Side-chain changes in a nanobody designed against TonB

The site considered here, on the energy transducer TonB of Achromobacter pestifer, places nonpolar side chains and exposed backbone among charges of both signs. A binder must cover the nonpolar surface and pair with backbone groups without stranding a charge or pressing like charges together. All structures and binding outcomes below are computed, not measured.

Target sequence: MAYAGQVKARIETALSTLDDTVTQRLRAAEPQAGAAQSWVARVWVDRHGTLSGLELDEQAGSAVERELRALLVGMPIGESPPEKLRLPIIMRLDWTEAPPPGNAEGTPPVVPH

Starting binder, a 120-residue nanobody: EVQLAESGGGLVEPGGSLRLSCAASGRGVVFDYMGWGRQAPGKQRELVATISYRGIANYVDSVKGRFTISRDNAKNTVYLQMNSLKPEDTAVYYCNANPPSRGGPPEESWGQGTQVTVSS

Backbone model:
Amino acid sequence: MAYAGQVKARIETALSTLDDTVTQRLRAAEPQAGAAQSWVARVWVDRHGTLSGLELDEQAGSAVERELRALLVGMPIGESPPEKLRLPIIMRLDWTEAPPPGNAEGTPPVVPH
Amino acid sequence: EVQLAESGGGLVEPGGSLRLSCAASGRGVVFDYMGWGRQAPGKQRELVATISYRGIANYVDSVKGRFTISRDNAKNTVYLQMNSLKPEDTAVYYCNANPPSRGGPPEESWGQGTQVTVSS
Repeated sequence: MAYAGQVKARIETALSTLDDTVTQRLRAAEPQAGAAQSWVARVWVDRHGTLSGLELDEQAGSAVERELRALLVGMPIGESPPEKLRLPIIMRLDWTEAPPPGNAEGTPPVVPH
Repeated sequence: EVQLAESGGGLVEPGGSLRLSCAASGRGVVFDYMGWGRQAPGKQRELVATISYRGIANYVDSVKGRFTISRDNAKNTVYLQMNSLKPEDTAVYYCNANPPSRGGPPEESWGQGTQVTVSS
């Protein structure tokens, strides 16, 4: 669905531009060992095109959900939703964590043996 | 129940400034976002500015560069600094907040409003 894709893209763009402090809060909130950096989300958008609510699946943990809501709720999507948009929009959100400060730039491309 | 109390409205000349405040009171609810809307006579209420819990601010185009939203999470208070006011900014300004909810559509809370009048 075109609008749902716009919502997903806007959210993932916001997640890709996080500053280091926010990135560290998300990293700290992730479940330990075996945790995915991919979440199933339920997203609400109000009639003005503002992200008005966000929930994650239970596997993501409540701390990650709180951090994502604190960052994203209130953000404009850019366009108002279609009149008959079904809410919530269910989507998978992918987050690629930025490398830790101080050492990411020196790593050569991985070359398989 | 959450109570939202706006203050800071008044009469000001064009080009003037006002600072609105809205304090949330209640059972220590944390708000996902807070914001301001306004309603001019004979018009629909429009959202003016929002700010996320972490301080990400968004504005409608008609107020960008003139209005600044901020929040103090320790006081559950949101502010709107309004500079370079124009007669078209005349409206009742309402505080808006979105507490977290689960399992259903989020609920918004609105205050009673504070009148802002810009006229010579």

Numbering runs sequentially along each chain and follows no antibody scheme. Each step alters the current lead, initially the starting binder, and is compared with it. Changes are always to the binder, whose binding loops are CDR1, CDR2 and CDR3.

Step 1. If Tyr53→Asn is applied to the binder, predicted binding goes down. The CDR2 tyrosine rests against Ala70, in a target helix. The variant has no reliable placement on the target, so its contacts are unknown, but a short polar amide is plausibly a poor cover for an alanine methyl group. The change is dropped.

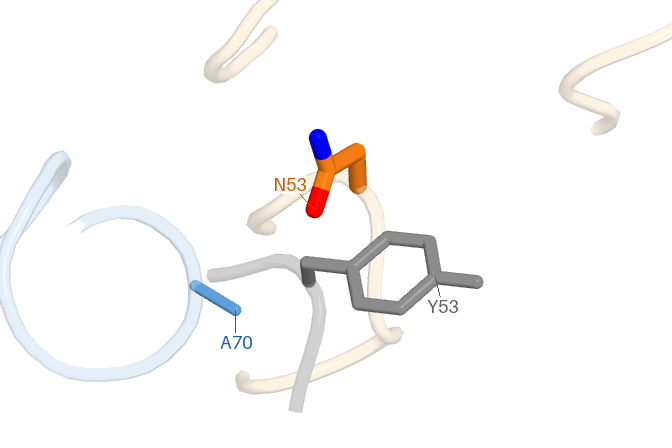
Tyr53→Asn beside target Ala70, with the old side chain gray, the new one orange and target residues blue, as in all close-ups. In every panel, a dashed line is a polar contact in that particular model; some don't hold up in repeat predictions, and the text doesn't count them.

Step 2. Given Tyr33→Arg, the binder is predicted to bind the target worse. In CDR1, Tyr33 lies against target Ser52, Val73 and Gly74. Arginine replaces a flat ring with a flexible, charged chain, which probably suits this uncharged patch less well. No dependable complex emerges, and Tyr33 stays.

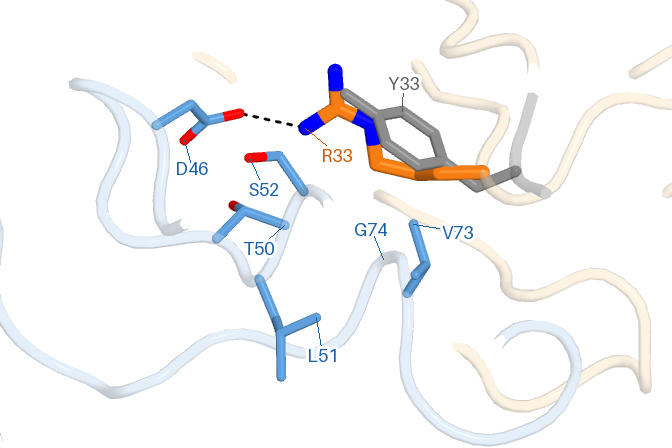
Tyr33→Arg with target Asp46, Ser52, Val73 and Gly74.

Step 3. The binder is changed by Tyr33→Phe + Thr50→Trp + Arg54→Val + Pro100→Leu, and the computed result is impairment. In CDR2 of the current lead, Thr50 hydrogen-bonds to the backbone of target Gly74 and Arg54 forms a salt bridge with target Glu67; Pro100 in CDR3 only grazes target Arg69. The set removes both polar side chains and the Tyr33 hydroxyl while adding bulk at position 50. The variant's position is uncertain, no single change can be blamed, and none is kept.

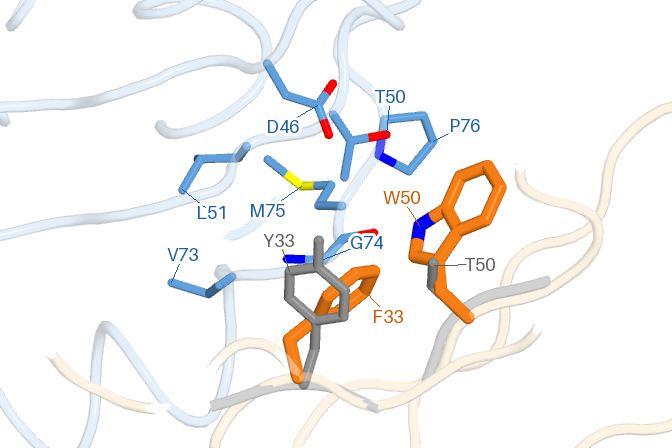
Tyr33→Phe + Thr50→Trp near target Val73, Gly74, Met75 and Pro76, with the variant laid onto the earlier design's pose.

Step 4. For Ser52→Leu + Arg54→Lys + Asn58→Trp + Pro106→Ile, the predicted consequence for complex formation is a loss. Binder Ser52 in CDR2 hydrogen-bonds to the backbone of target Ala70, which a leucine side chain cannot do. Lysine keeps the charge at position 54, while the other changes reshape the contacts of Asn58 with target Pro76 and of Pro106 with target Trp44 and Ser52. The effects cannot be separated, no credible binding mode is found, and the set is discarded.

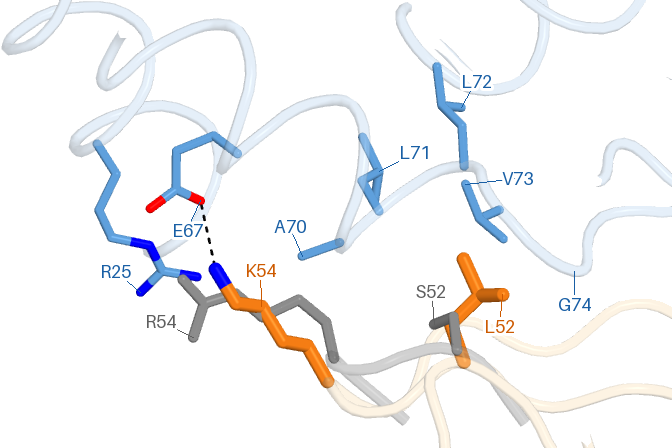
Arg54→Lys + Ser52→Leu with target Arg25, Glu67, Ala70 and Leu71.

Step 5. With Arg54→Leu alone, modelled binding falls. Arg54 has mixed surroundings: it pairs with target Glu67, lies against Ala70 and Leu71 and makes a backbone hydrogen bond with Ala70, yet also touches the like-charged Arg25. Leucine removes attraction and repulsion together, and is shorter and branched. With no settled placement, it is unclear whether charge or shape matters more. Arg54 is retained.

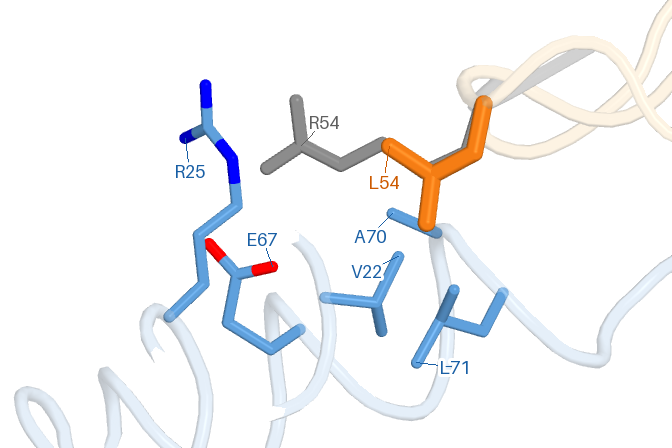
Arg54→Leu among target Val22, Arg25, Glu67, Ala70 and Leu71, superposed on the earlier design's pose.

Step 6. A binder given Tyr53→Ile + Arg102→Asn + Gly103→Asp + Pro106→Gln is predicted to bind worse. In CDR3, Arg102 forms salt bridges with target Glu55 and Glu65, and the Gly103 backbone hydrogen-bonds to Glu55. Losing the positive charge and adding a negative one beside these glutamates is a plausible cause. However, the packing residues at 53 and 106 change too, and the modelled complex is unreliable. The current lead stands.

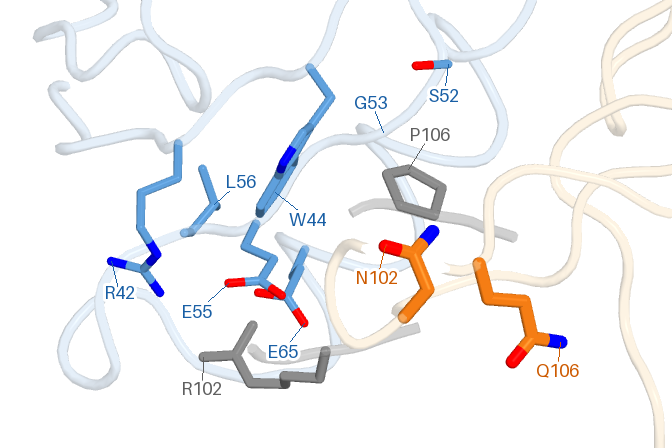
Pro106→Gln + Arg102→Asn with target Trp44, Ser52, Glu55 and Glu65, laid onto the earlier design's pose.

Step 7. The change Tyr53→Trp is followed by impaired binding in the prediction. Tyrosine packs only against target Ala70, so a larger ring may have little more to cover and be harder to accommodate. This remains conjecture, since the variant cannot be placed with confidence. It is not kept.

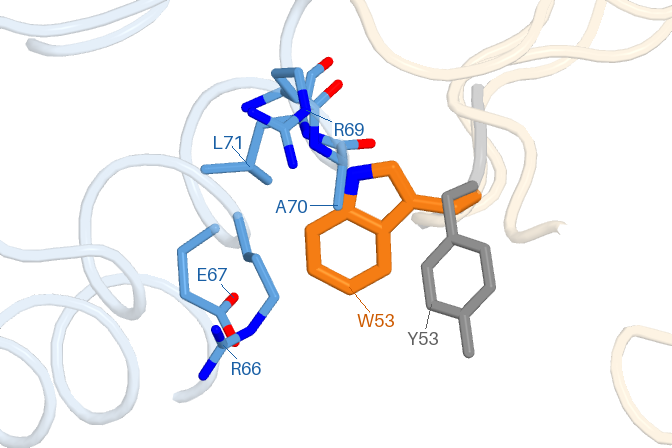
Tyr53→Trp beside target Arg69, Ala70 and Leu71, shown on the earlier design's pose.

Step 8. Tyr33→Pro brings a computed loss in complex formation. Proline is probably too short to replace the ring against target Ser52, Val73 and Gly74, and it also restricts the backbone and removes an amide hydrogen. No trustworthy arrangement results, and the tyrosine remains.

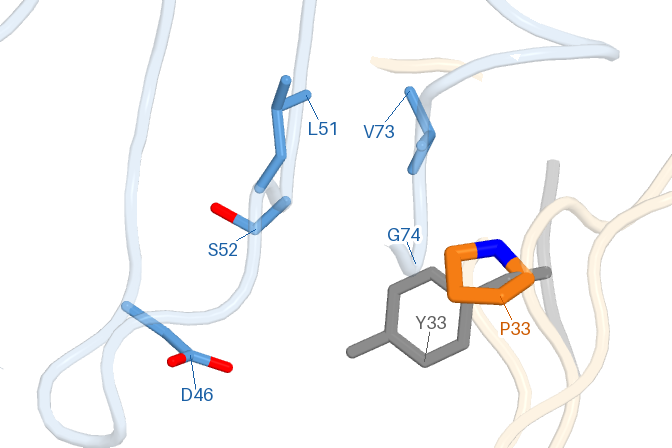
Pro in place of binder Tyr33, near target Ser52, Val73 and Gly74, overlaid on the earlier design's pose.

Step 9. If Gly104→Ile is applied, binding is expected to go down. This CDR3 glycine only brushes target Trp44 and Glu55, so its contacts do not explain the result, and the variant's own are undetermined. A bulky side chain branched next to the backbone may disturb the loop. The change is set aside.

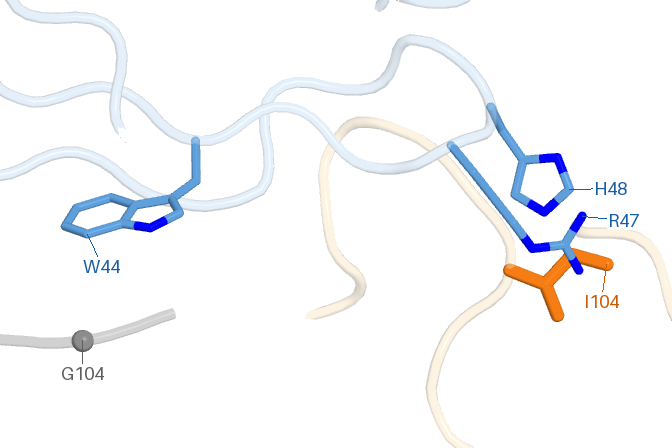
Gly104→Ile near target Trp44, Arg47 and His48, laid onto the earlier design's pose.

Step 10. Given Ser52→Thr, the binder is predicted to bind better. Threonine preserves the hydrogen bond to the backbone of target Ala70 and now also packs against Leu71 and Gly74. The added methyl group apparently fills space while the hydroxyl keeps its role. In CDR3, Pro105 gains contact with target Trp44 and Ser52 as Pro106 leaves Trp44. This variant becomes the current lead.

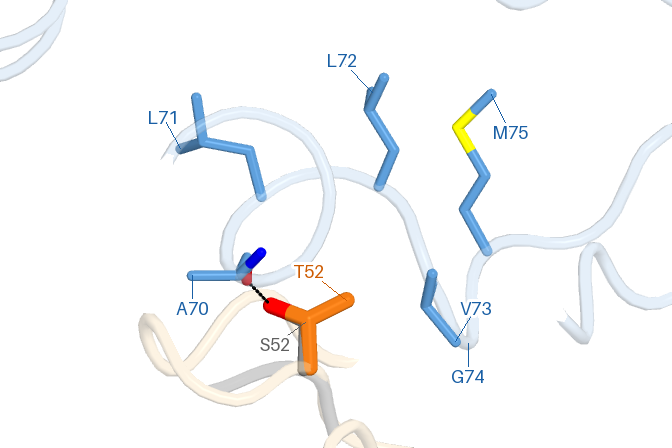
Ser52→Thr with target Ala70, Leu71 and Gly74.

Step 11. The binder is changed by Thr52→Arg, and what follows is severe impairment of predicted binding. Threonine sits close against target Ala70, Leu71 and Gly74, where a long, charged side chain probably finds no room. The model no longer settles on a complex, and Thr52 stays.

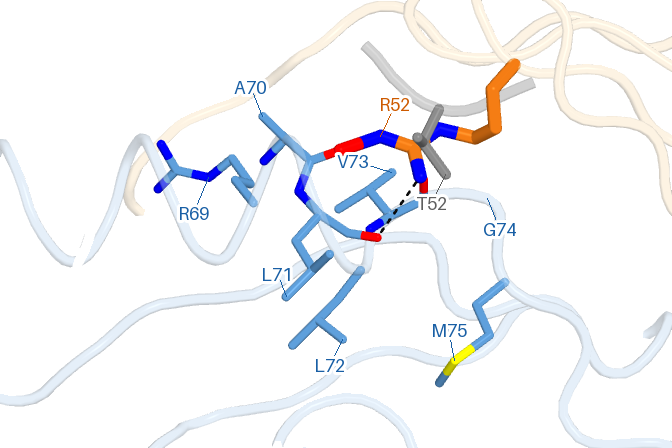
Thr52→Arg along the target stretch from Arg69 to Met75.

Step 12. For Asp32→Gly, the computed consequence is a large loss. Asp32 in CDR1 forms a salt bridge with target Arg69 and touches Val73. Glycine can supply neither side-chain contact and may also loosen the loop, either of which could explain why no reliable binding mode remains. Asp32 is kept.

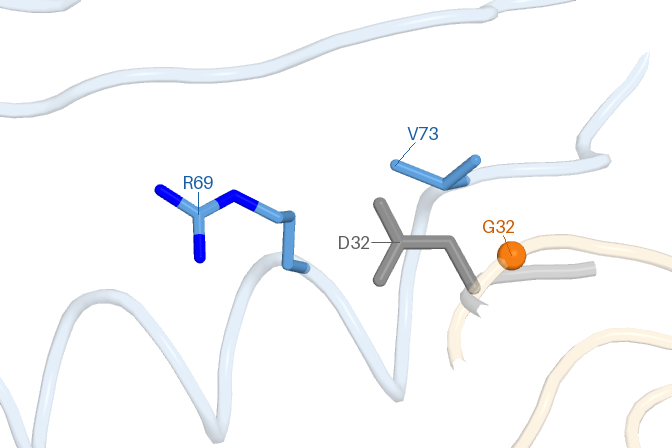
Asp32→Gly with target Arg69 and Val73.

Step 13. If Asp32→Tyr + Tyr53→Phe + Arg54→Asn + Pro105→Ala is applied, predicted binding drops sharply. The set removes the charges that pair with target Arg69 and Glu67, the Tyr53 hydroxyl, and the proline ring lying on target Trp44 and Ser52. Given step 12, losing Asp32 could be enough, but it is not isolated here and the variant's placement is doubtful. Nothing is carried forward.

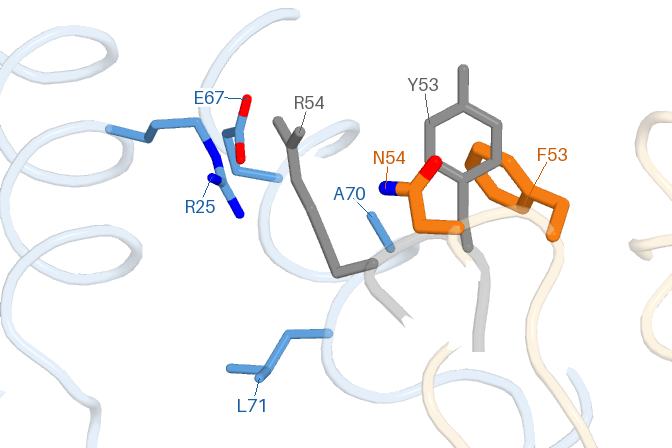
Arg54→Asn + Tyr53→Phe with target Arg25, Glu67, Ala70 and Leu71.

Step 14. With Asn58→Tyr, the binder is expected to bind much better. The CDR2 asparagine touches only target Pro76, whereas tyrosine covers both Met75 and Pro76. Aromatic rings pack well on proline and methionine, so broader nonpolar contact is the probable source of the gain. Binder Glu108 also acquires a hydrogen bond to target His48. The variant becomes the current lead.

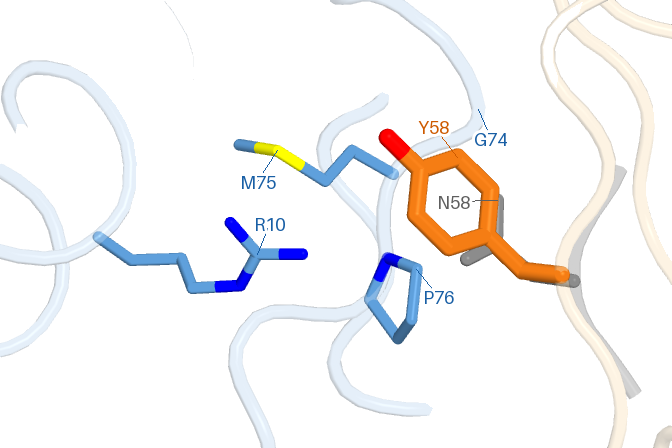
Asn58→Tyr with target Arg10, Gly74, Met75 and Pro76.

Step 15. The binder is changed by Arg54→Met + Pro100→Ser + Ser101→Arg + Gly104→Glu, and predicted binding is enhanced. Met54 gives up the salt bridge to target Glu67 but escapes the like charge of Arg25, keeps the contacts with Ala70 and Leu71, and reaches Val22. Its unbranched chain may fit where leucine does not, although the two are tested in different backgrounds. Ser100 and the Arg101 backbone hydrogen-bond to target Arg69, which their predecessors only graze, while Glu104 makes slight contact with target Glu55. Elsewhere, binder Tyr33 regains contact with target Ser52, and Arg102 adds packing on target Glu65 and a hydrogen bond to the Leu56 backbone. Credit cannot be divided among the changes, and all four enter the current lead.

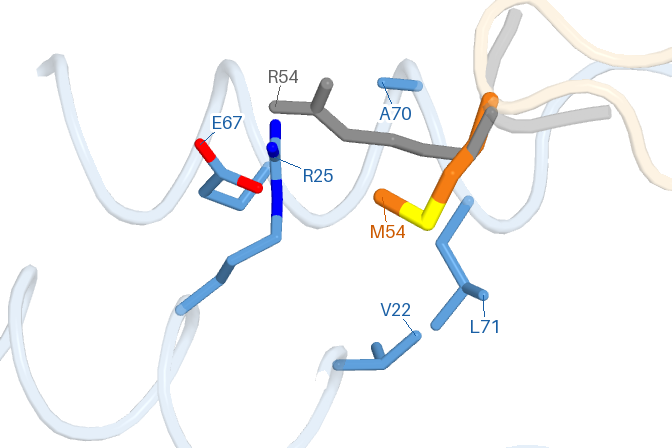
Arg54→Met with target Val22, Arg25, Glu67, Ala70 and Leu71.

Step 16. Tyr53→Leu makes essentially no difference to computed complex formation. Like tyrosine in the current lead, leucine packs on target Ala70 and shares a backbone hydrogen bond with it. Together with steps 1 and 7, this suggests that moderate nonpolar bulk matters here more than an aromatic ring. Tyr53 is retained.

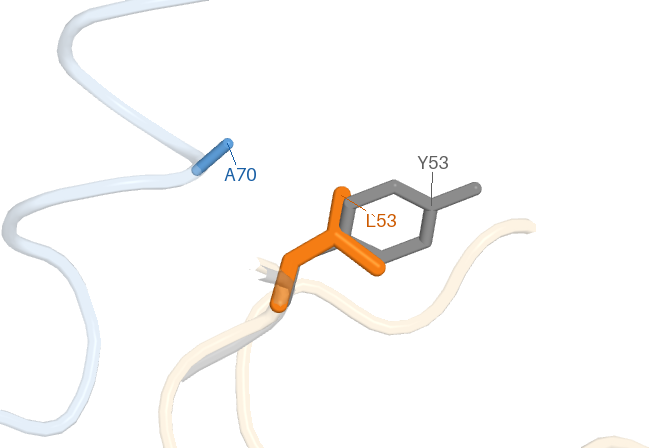
Tyr53→Leu beside target Ala70.

The best design overall is that of step 15, carrying Ser52→Thr + Arg54→Met + Asn58→Tyr + Pro100→Ser + Ser101→Arg + Gly104→Glu. It is predicted to bind far better than the starting binder, and its interface is modelled with confidence.

Final sequence: EVQLAESGGGLVEPGGSLRLSCAASGRGVVFDYMGWGRQAPGKQRELVATITYMGIAYYVDSVKGRFTISRDNAKNTVYLQMNSLKPEDTAVYYCNANPSRRGEPPEESWGQGTQVTVSS

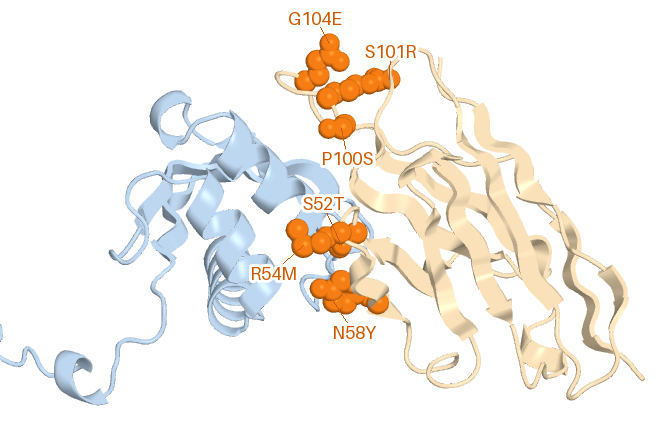
The whole final complex, with the target pale blue, the binder pale orange and side chains that differ from the start as orange spheres.

The predictions favor a binder that follows the target from Arg69 to Pro76 with closely matched side chains. In CDR2, this means small hydroxyl-bearing residues at 50 and 52 for the target backbone, with threonine preferred to serine at 52, and tyrosine at 58 over target Met75 and Pro76. Position 53 accepts tyrosine or leucine against target Ala70. Methionine suits position 54, beside target Val22 and Leu71, though it is tested only with other changes. In CDR1, the predictions favor aspartate at 32 opposite target Arg69, and tyrosine at 33, which covers target Val73 and Gly74 and in the final model hydrogen-bonds to Asp46. CDR3 adds hydrogen bonds to target Arg69 from positions 100 and 101, Arg102 against target Glu55 and Glu65, and Pro106 on target Trp44, none of them tested singly.

The predictions disfavor removing the acid at 32, arginine or proline at 33, arginine at 52, asparagine or tryptophan at 53, leucine at 54 and isoleucine at 104. Added nonpolar bulk appears useful only where the target offers a surface that fits it.